How does a small helical protein grip a surface where greasy side chains sit among charges and bare backbone? It has to cover the nonpolar patches without stranding polar groups away from water. That was the problem posed to a 63-residue minibinder by a DUF2844 domain-containing protein from a Gammaproteobacteria bacterium.

The target sequence: MTPLSSQRVRAFARLLAPIALSVALPSITQAALGGTEASVEVDRVRMKAALKTSQTALYTVHEMQTPSGITVREFVSPAGVVFAVTWQGPFMPDLRQTLGAYFPIFQTAPPTARFGHSHLMVERSDLVVRSGGHLRSFFGLAYVPRLVPAGVAADQLK

The starting binder: DDDDEDFTEFFYKFFKRNKDEKNKERLEKLFIKKFREKFPDEDFDKEEIKRLFDSFYKIYVPP

A model of the two together, with the target as the first chain:
């Protein structure tokens, strides 16, 4: 009468297989800067953040609001890559997470401006980081110059 | 306005002065003590100071 019901059972069983693949991905995603747009969700989960997404003509902004009061924004180019990250809040975010594969560059770079009066700075062709503020009011910006979309003034992102 | 960055300079100098301390827990205890001595008017509880320590430890101390 209906061979179609056995085919639907097979299709239903296929839907259960992909779950194992999803578990493997979060452990290797070093997130944000230089990552794909998919890594934004990994960052949201790790930060336990509320997520708000908005788009401009030149990029997408994923704003994450953590329980500790930190706002992190990840800026995604039309090419689907996170080219910049900003933060503001009473604590520093986890920069190993937010800078991802660029964190070793930041960590080993000499602090060229030596902190000005309120800044941690890296100014390189492959990474710019500016961090400053006061206790309970930290802010910062990191971007990869070669990933910045045309027409975007990355040093002015907030 | 002094954009005074006593906190930034404090963090940098603290980790520079203590670069030979390999035990993270001892370094954290010292950080809490020095932080409270430097910023006695700041209303940070111990867990907040530990968060600050961890953030800057990750910046200044290689894994």
């Amino acid at each position: 009468m209906t061979p179609l019901s056995s085919q639907r059972v097979r299709a239903f069983a296929r839907l259960l297989a992909p779950i194992a693949l999803s578990v493997a991905l979060p452990s290797i995603t070093q997130a944000a800067l230089g990552g794909t747009e998919a890594s934004v969700e990994v960052d949201r989960v790790r930060m336990k953040a509320a997520l708000k997404t908005s788009q401009t003509a030149l990029y997408t902004v994923h704003e994450m609001q953590t329980p500790s009061g930190i706002t992190v924004r990840e800026f995604v180019s039309p090419a689907g890559v996170v080219f910049a990250v900003t933060w503001q809040g009473p604590f520093m975010p986890d920069l190993r997470q937010t800078l991802g594969a660029y964190f070793p560059i930041f960590q080993t770079a000499p602090p060229t401006a030596r902190f000005g009066h309120s800044h941690l700075m890296v100014e390189r062709s492959d990474l710019v980081v500016r961090s400053g503020g006061h206790l309970r009011s930290f802010f910062g910006l990191a971007y990869v110059p070669r990933l910045v979309p045309a027409g975007v003034a990355a040093d002015q992102l907030k | 306005d002094d954009d005074d960055e006593d906190f930034t300079e404090f963090f940098y100098k603290f980790f520079k002065r203590n670069k030979d301390e390999k035990n993270k827990e001892r370094l954290e205890k010292l950080f809490i003590k020095k932080f409270r001595e430097k910023f006695p008017d700041e209303d940070f509880d111990k867990e907040e100071i530990k968060r600050l320590f961890d953030s800057f430890y990750k910046i200044y101390v290689p894994p």

Every structure here, and every gain, loss or tie, was computed rather than measured. A script made each variant by mutating the template, meaning the best design so far. Residues mentioned with numbers up to 63 are the binder's, and all higher ones are the target's.

When F11Y+L52E was modeled, the complex was destabilized. L52, in the third helix, had rested against the target's F91 and F138, while F11, in the first, grazed L135. The variant could not be placed reliably. A carboxylate beside aromatic rings was a plausible cause, though the tyrosine may have contributed.

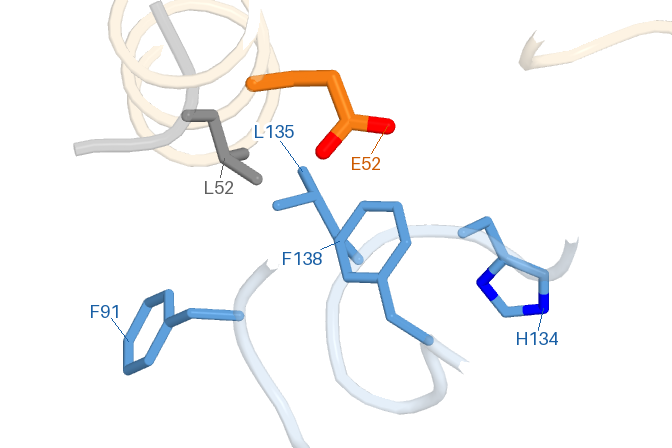
L52E near target F91, H134, L135 and F138, with the old side chain gray, the new one orange and target residues blue. Throughout, dashed lines are the polar contacts of just the one model drawn; the text counts only contacts that most of the models share.

The D2E+D3K variant was predicted to bind about equally well, and like any tie it left the template unchanged. Neither loop position held a steady target contact before or after, which may explain why even a charge reversal passed unnoticed.

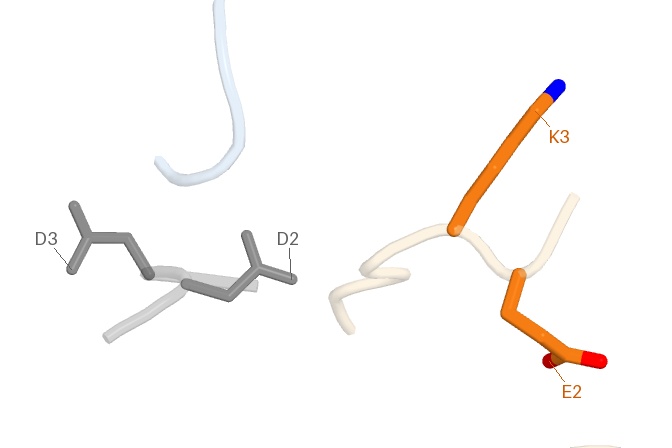
D2E and D3K, with the old binder laid onto the new pose.

Think of F11I+D43S as neutral for predicted binding. Isoleucine gave up F11's glancing contact with target L135, and serine lost the backbone hydrogen bond from loop residue D43 to R136. Neither interaction seemed essential in this template.

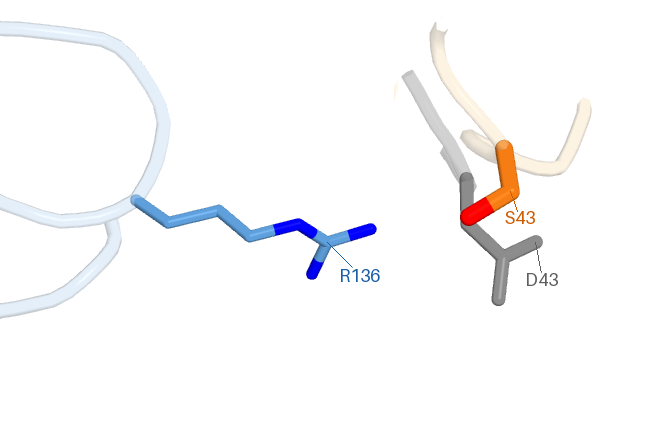
D43S beside target R136.

With E42P+I59L, computed binding came out about equal to the template's. Proline dropped a loop contact with target L135. In the third helix, leucine kept I59's contacts with L95 and F106 but missed L120. New packing by E48 and L52 may have compensated.

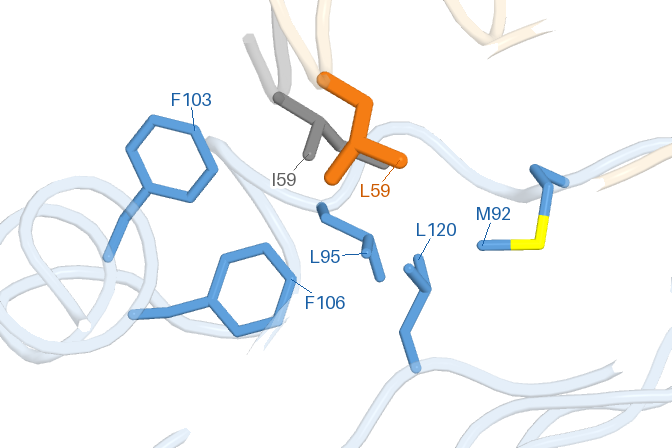
I59L among target M92, L95, F103, F106 and L120.

Introduced into the binder, T8V+F39D conserved the predicted affinity. Valine, close to threonine in shape, still leaned on target H119. Aspartate abandoned F39's contact with L135, suggesting that this loop phenylalanine was dispensable.

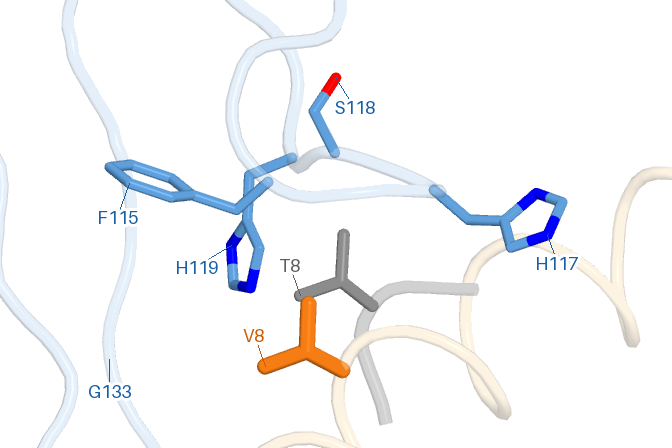
T8V near target F115, H117, S118, H119 and G133.

When E42D+P62E was modeled, the complex was stabilized, and this variant became the template. The shorter acid at 42 still lay against target L135. Where P62 had only brushed Q107, glutamate hydrogen-bonded to it through its backbone, and the neighboring P63 backbone bonded to R96. Replacing proline frees the chain and restores an amide hydrogen, which may have helped the tail settle. D43 also gained a salt bridge to R136, so either mutation could have mattered.

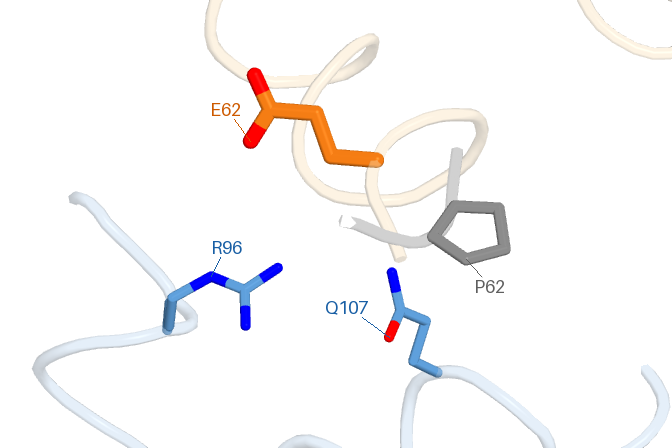
P62E beside target R96 and Q107.

The F11K+R51W variant was predicted to bind worse and was discarded. In the template, F11 now touched target F138, and R51 lay against F91. No dependable pose emerged, so a charge beside F138 and excess bulk beside F91 both remained possible explanations.

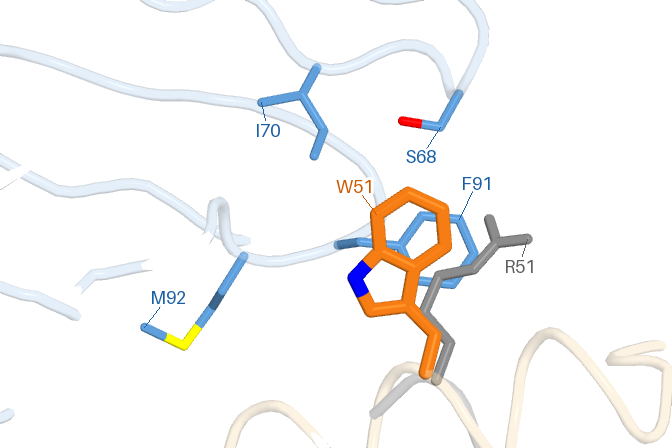
R51W near target S68, I70, F91 and M92.

Think of E48L+K58Q as a downgrade to expected binding. These third-helix residues had formed salt bridges, E48 with target R136 and K58 with D94, and E48 had also touched F91. The variant's placement was uncertain, but uncharged replacements could keep neither bridge, a likely reason for the loss.

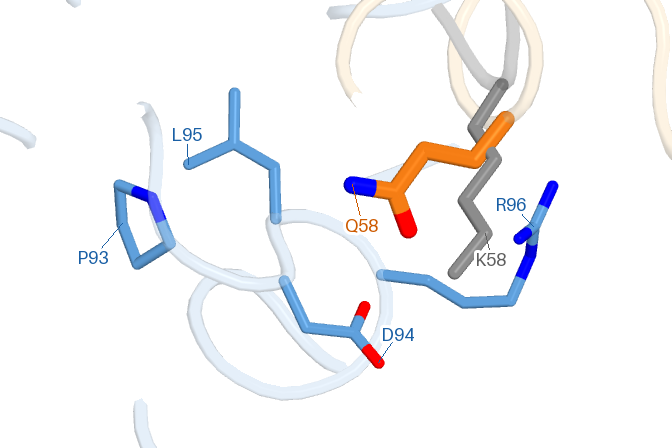
K58Q near target P93, D94, L95 and R96.

With F7S+E9L+F35V, modeled binding came out stronger, and all three mutations were carried forward. F7 had spread over target G133, H134, L135 and F138. Serine kept the H134 contact, hydrogen-bonded to the L135 backbone and paired backbone to backbone with G133. Nearby, D6 and T8 gained contacts along the same strand. L9 traded E9's contact with H119 for a light touch on L120, and V35 let go of L135. Closer engagement of the strand may have outweighed the lost packing.

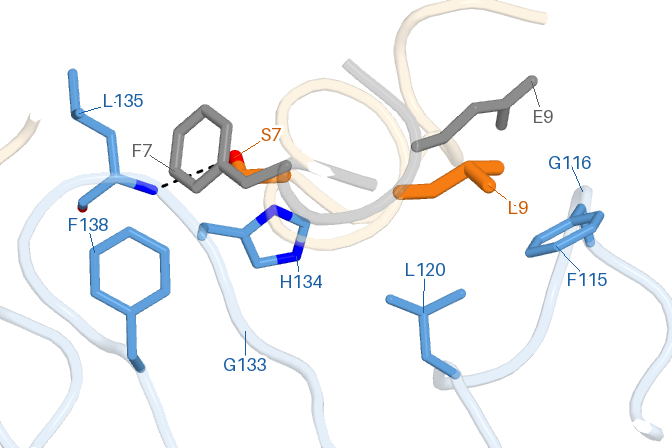
F7S and E9L near target L120, G133, H134, L135 and F138.

Introduced into the binder, S7Y+S55N improved the predicted affinity, giving a new template. Tyrosine kept the backbone pairing with target G133 while restoring a ring across G133, H134, L135 and F138. Asparagine added a hydrogen bond to the M92 backbone, and D6 paired its backbone with S118. Position 7 now combined packing with hydrogen bonding, though its share of the gain was not isolated.

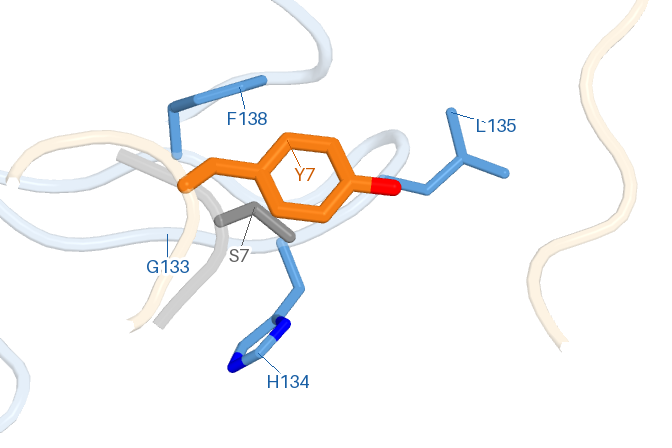
S7Y against target G133, H134, L135 and F138.

When D4N+L52H was modeled, the complex was stabilized, and both mutations joined the template. Position 4 only skimmed the target in either form. L52 had been touching target F138 alone, whereas histidine reached F91 too, perhaps because a flat ring suits those aromatic neighbors. Elsewhere, Y7 gained a hydrogen bond to the L135 backbone and F11 regained contact with F138.

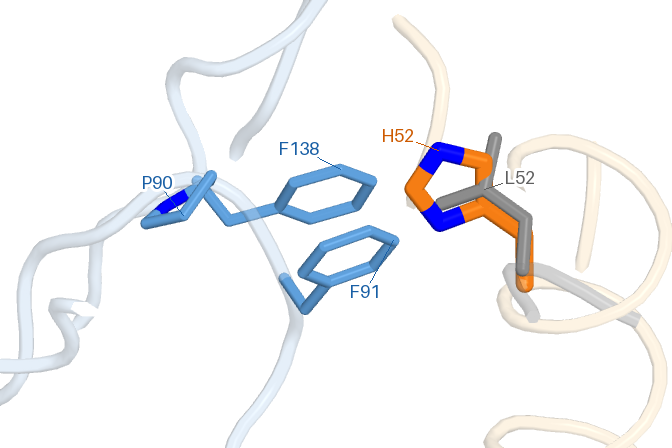
L52H beside target P90, F91 and F138.

The F11M+I59V variant was predicted to bind far worse and was dropped. Methionine lost F11's contact with target F138, and nearby Y7 lost its bond to L135. Valine, a carbon smaller than isoleucine, still reached L95 and F103 but not F106. Loosening separate hydrophobic patches at once could account for the large loss.

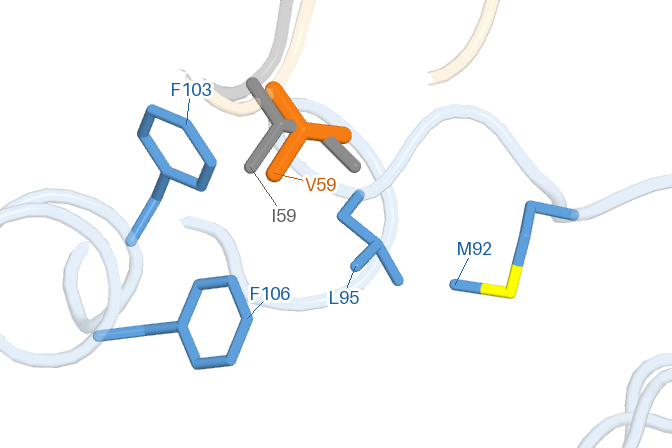
I59V among target M92, L95, F103 and F106.

Think of T8V+D43P as neutral for computed binding. Valine surrendered threonine's hydrogen bond to the target's S131 backbone but added packing against M92 and L120, apparently an even trade. Proline preserved the backbone bond to R136 and touched L135, which D42 released.

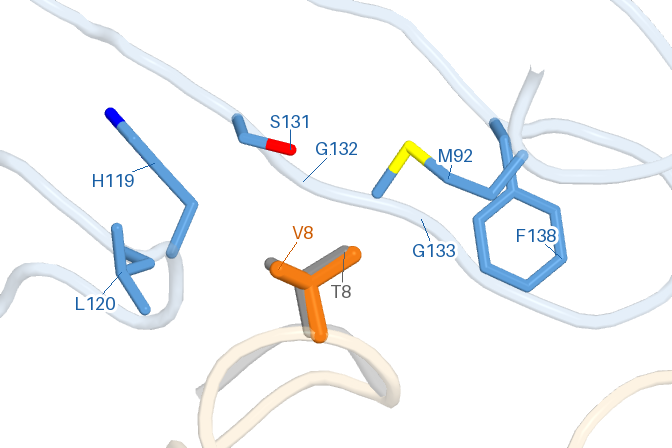
T8V near target M92, L120, S131, G132 and F138.

With D6L+F11V+R51H, predicted binding came out far weaker than the template's. D6 had nestled among target S118, H119, G132 and G133, hydrogen-bonding to all but G132, while leucine merely touched S118. V11 lost F138, whereas H51 still met F91. The dismantled polar network and the missing ring at 11 were therefore the likelier causes.

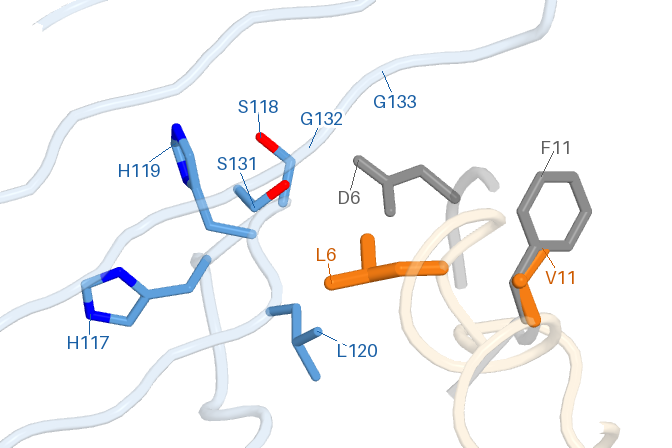
D6L and F11V near target H117 to L120 and S131 to G133.

Introduced into the binder, D1Q+D3P left the expected affinity about the same. A faint contact between position 1 and target F115 disappeared, and another appeared between P3 and S118. This end of the chain seemed to contribute little.

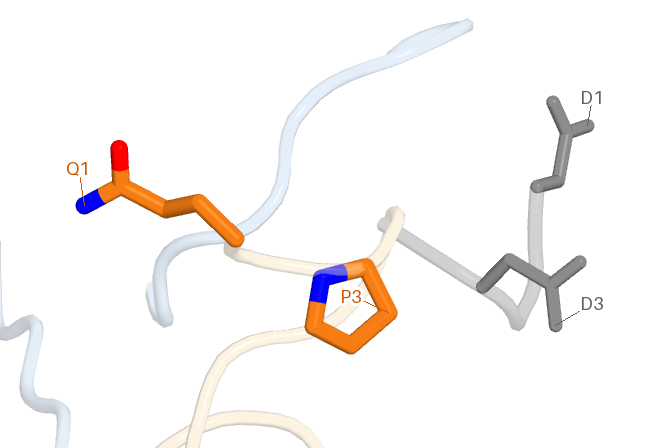
D1Q and D3P, with the old binder superimposed on the new pose.

When T8V+D43P+F44V was modeled, the complex was essentially unaffected. V8 again exchanged a hydrogen bond for packing, and P43 again met target L135. The added mutation shrank F44's contact with L135 to a graze without evident cost, perhaps because proline helped cover that leucine.

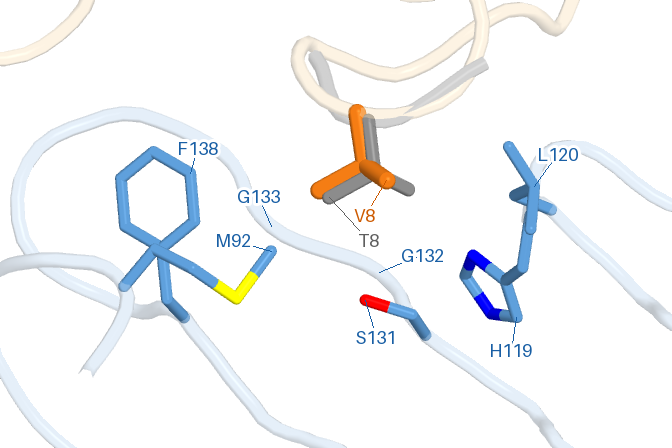
T8V among target M92, H119, L120, S131 and F138.

The D3P+K13R variant probably bound about equally well, by the prediction. Neither the loop position nor the first-helix position engaged the target steadily in either form, and arginine preserved lysine's charge.

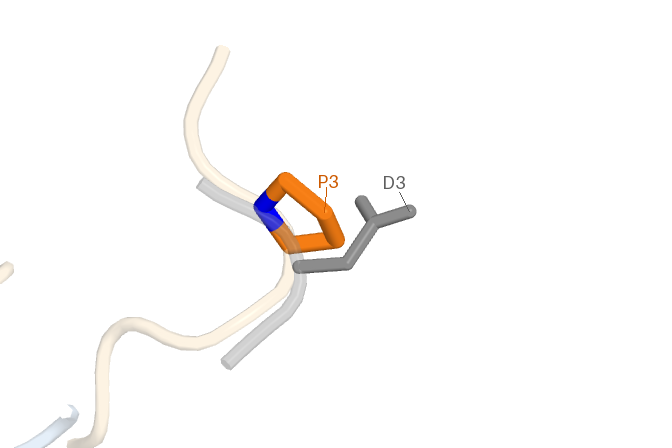
D3P, with no target residue close enough to draw.

Think of D3P+L9T as neutral for modeled binding. Position 3 again had no lasting contact. L9 had packed against target S118, H119 and L120, and threonine hydrogen-bonded to their backbone instead, suggesting that this stretch could accept either kind of partner.

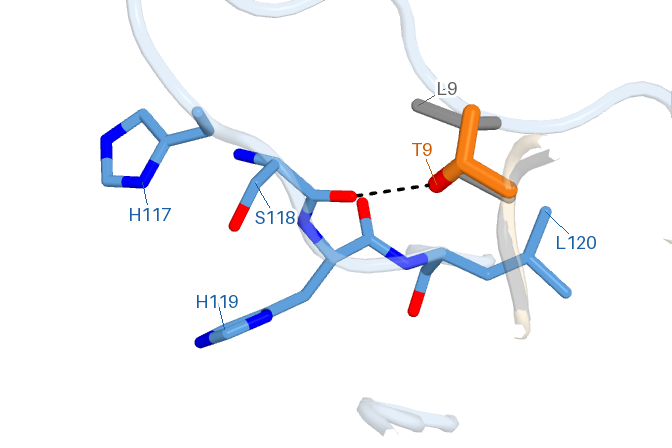
L9T beside target H117, S118, H119 and L120.

The best design overall was the template that emerged from D4N+L52H. It differed from the start by D4N+F7Y+E9L+F35V+E42D+L52H+S55N+P62E and was predicted to bind far better, with a confidently modeled interface.

Its sequence: DDDNEDYTLFFYKFFKRNKDEKNKERLEKLFIKKVREKFPDDDFDKEEIKRHFDNFYKIYVEP

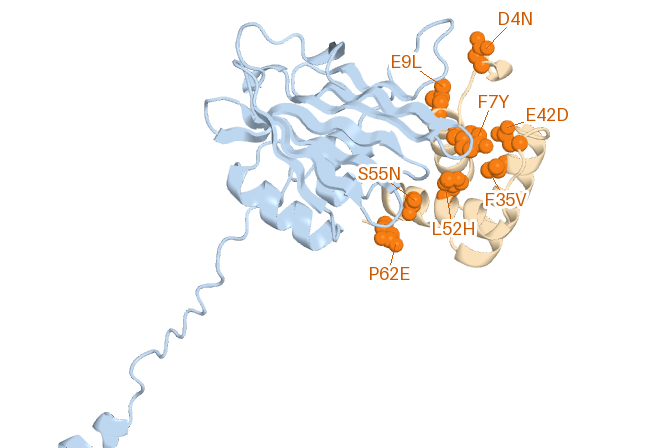
The final complex, with the target pale blue, the binder pale orange and side chains that differ from the start as orange spheres.

The predictions favored a binder that hydrogen-bonded to the target's backbone while covering the hydrophobic side chains around it. Near the start of the first helix, that meant a small polar D6 between target S118 and G133, an aromatic Y7 across G133 to L135, and F11 against F138. Position 8 accepted threonine or valine, and position 9 leucine or threonine.

Along the third helix, they favored an acid at 48 for target R136, histidine at 52 against F91 and F138, a hydrogen-bonding N55 and an aromatic F56 at M92, and a large aliphatic residue at 59 that reached F106. Beyond it, glutamate in place of proline at 62 went with backbone bonds to R96 and Q107. The first three residues and much of the loop from 39 to 44 were forgiving.

Because mutations came in groups, the warnings are inferences. The predictions argued against an acid at 52, a greasy residue at 6, shrinking 59 to valine, and removing the charges at 48 and 58 together. They also favored leaving F11 alone: isoleucine was tolerated early, but once that ring rested on target F138, every variant that replaced it fared worse.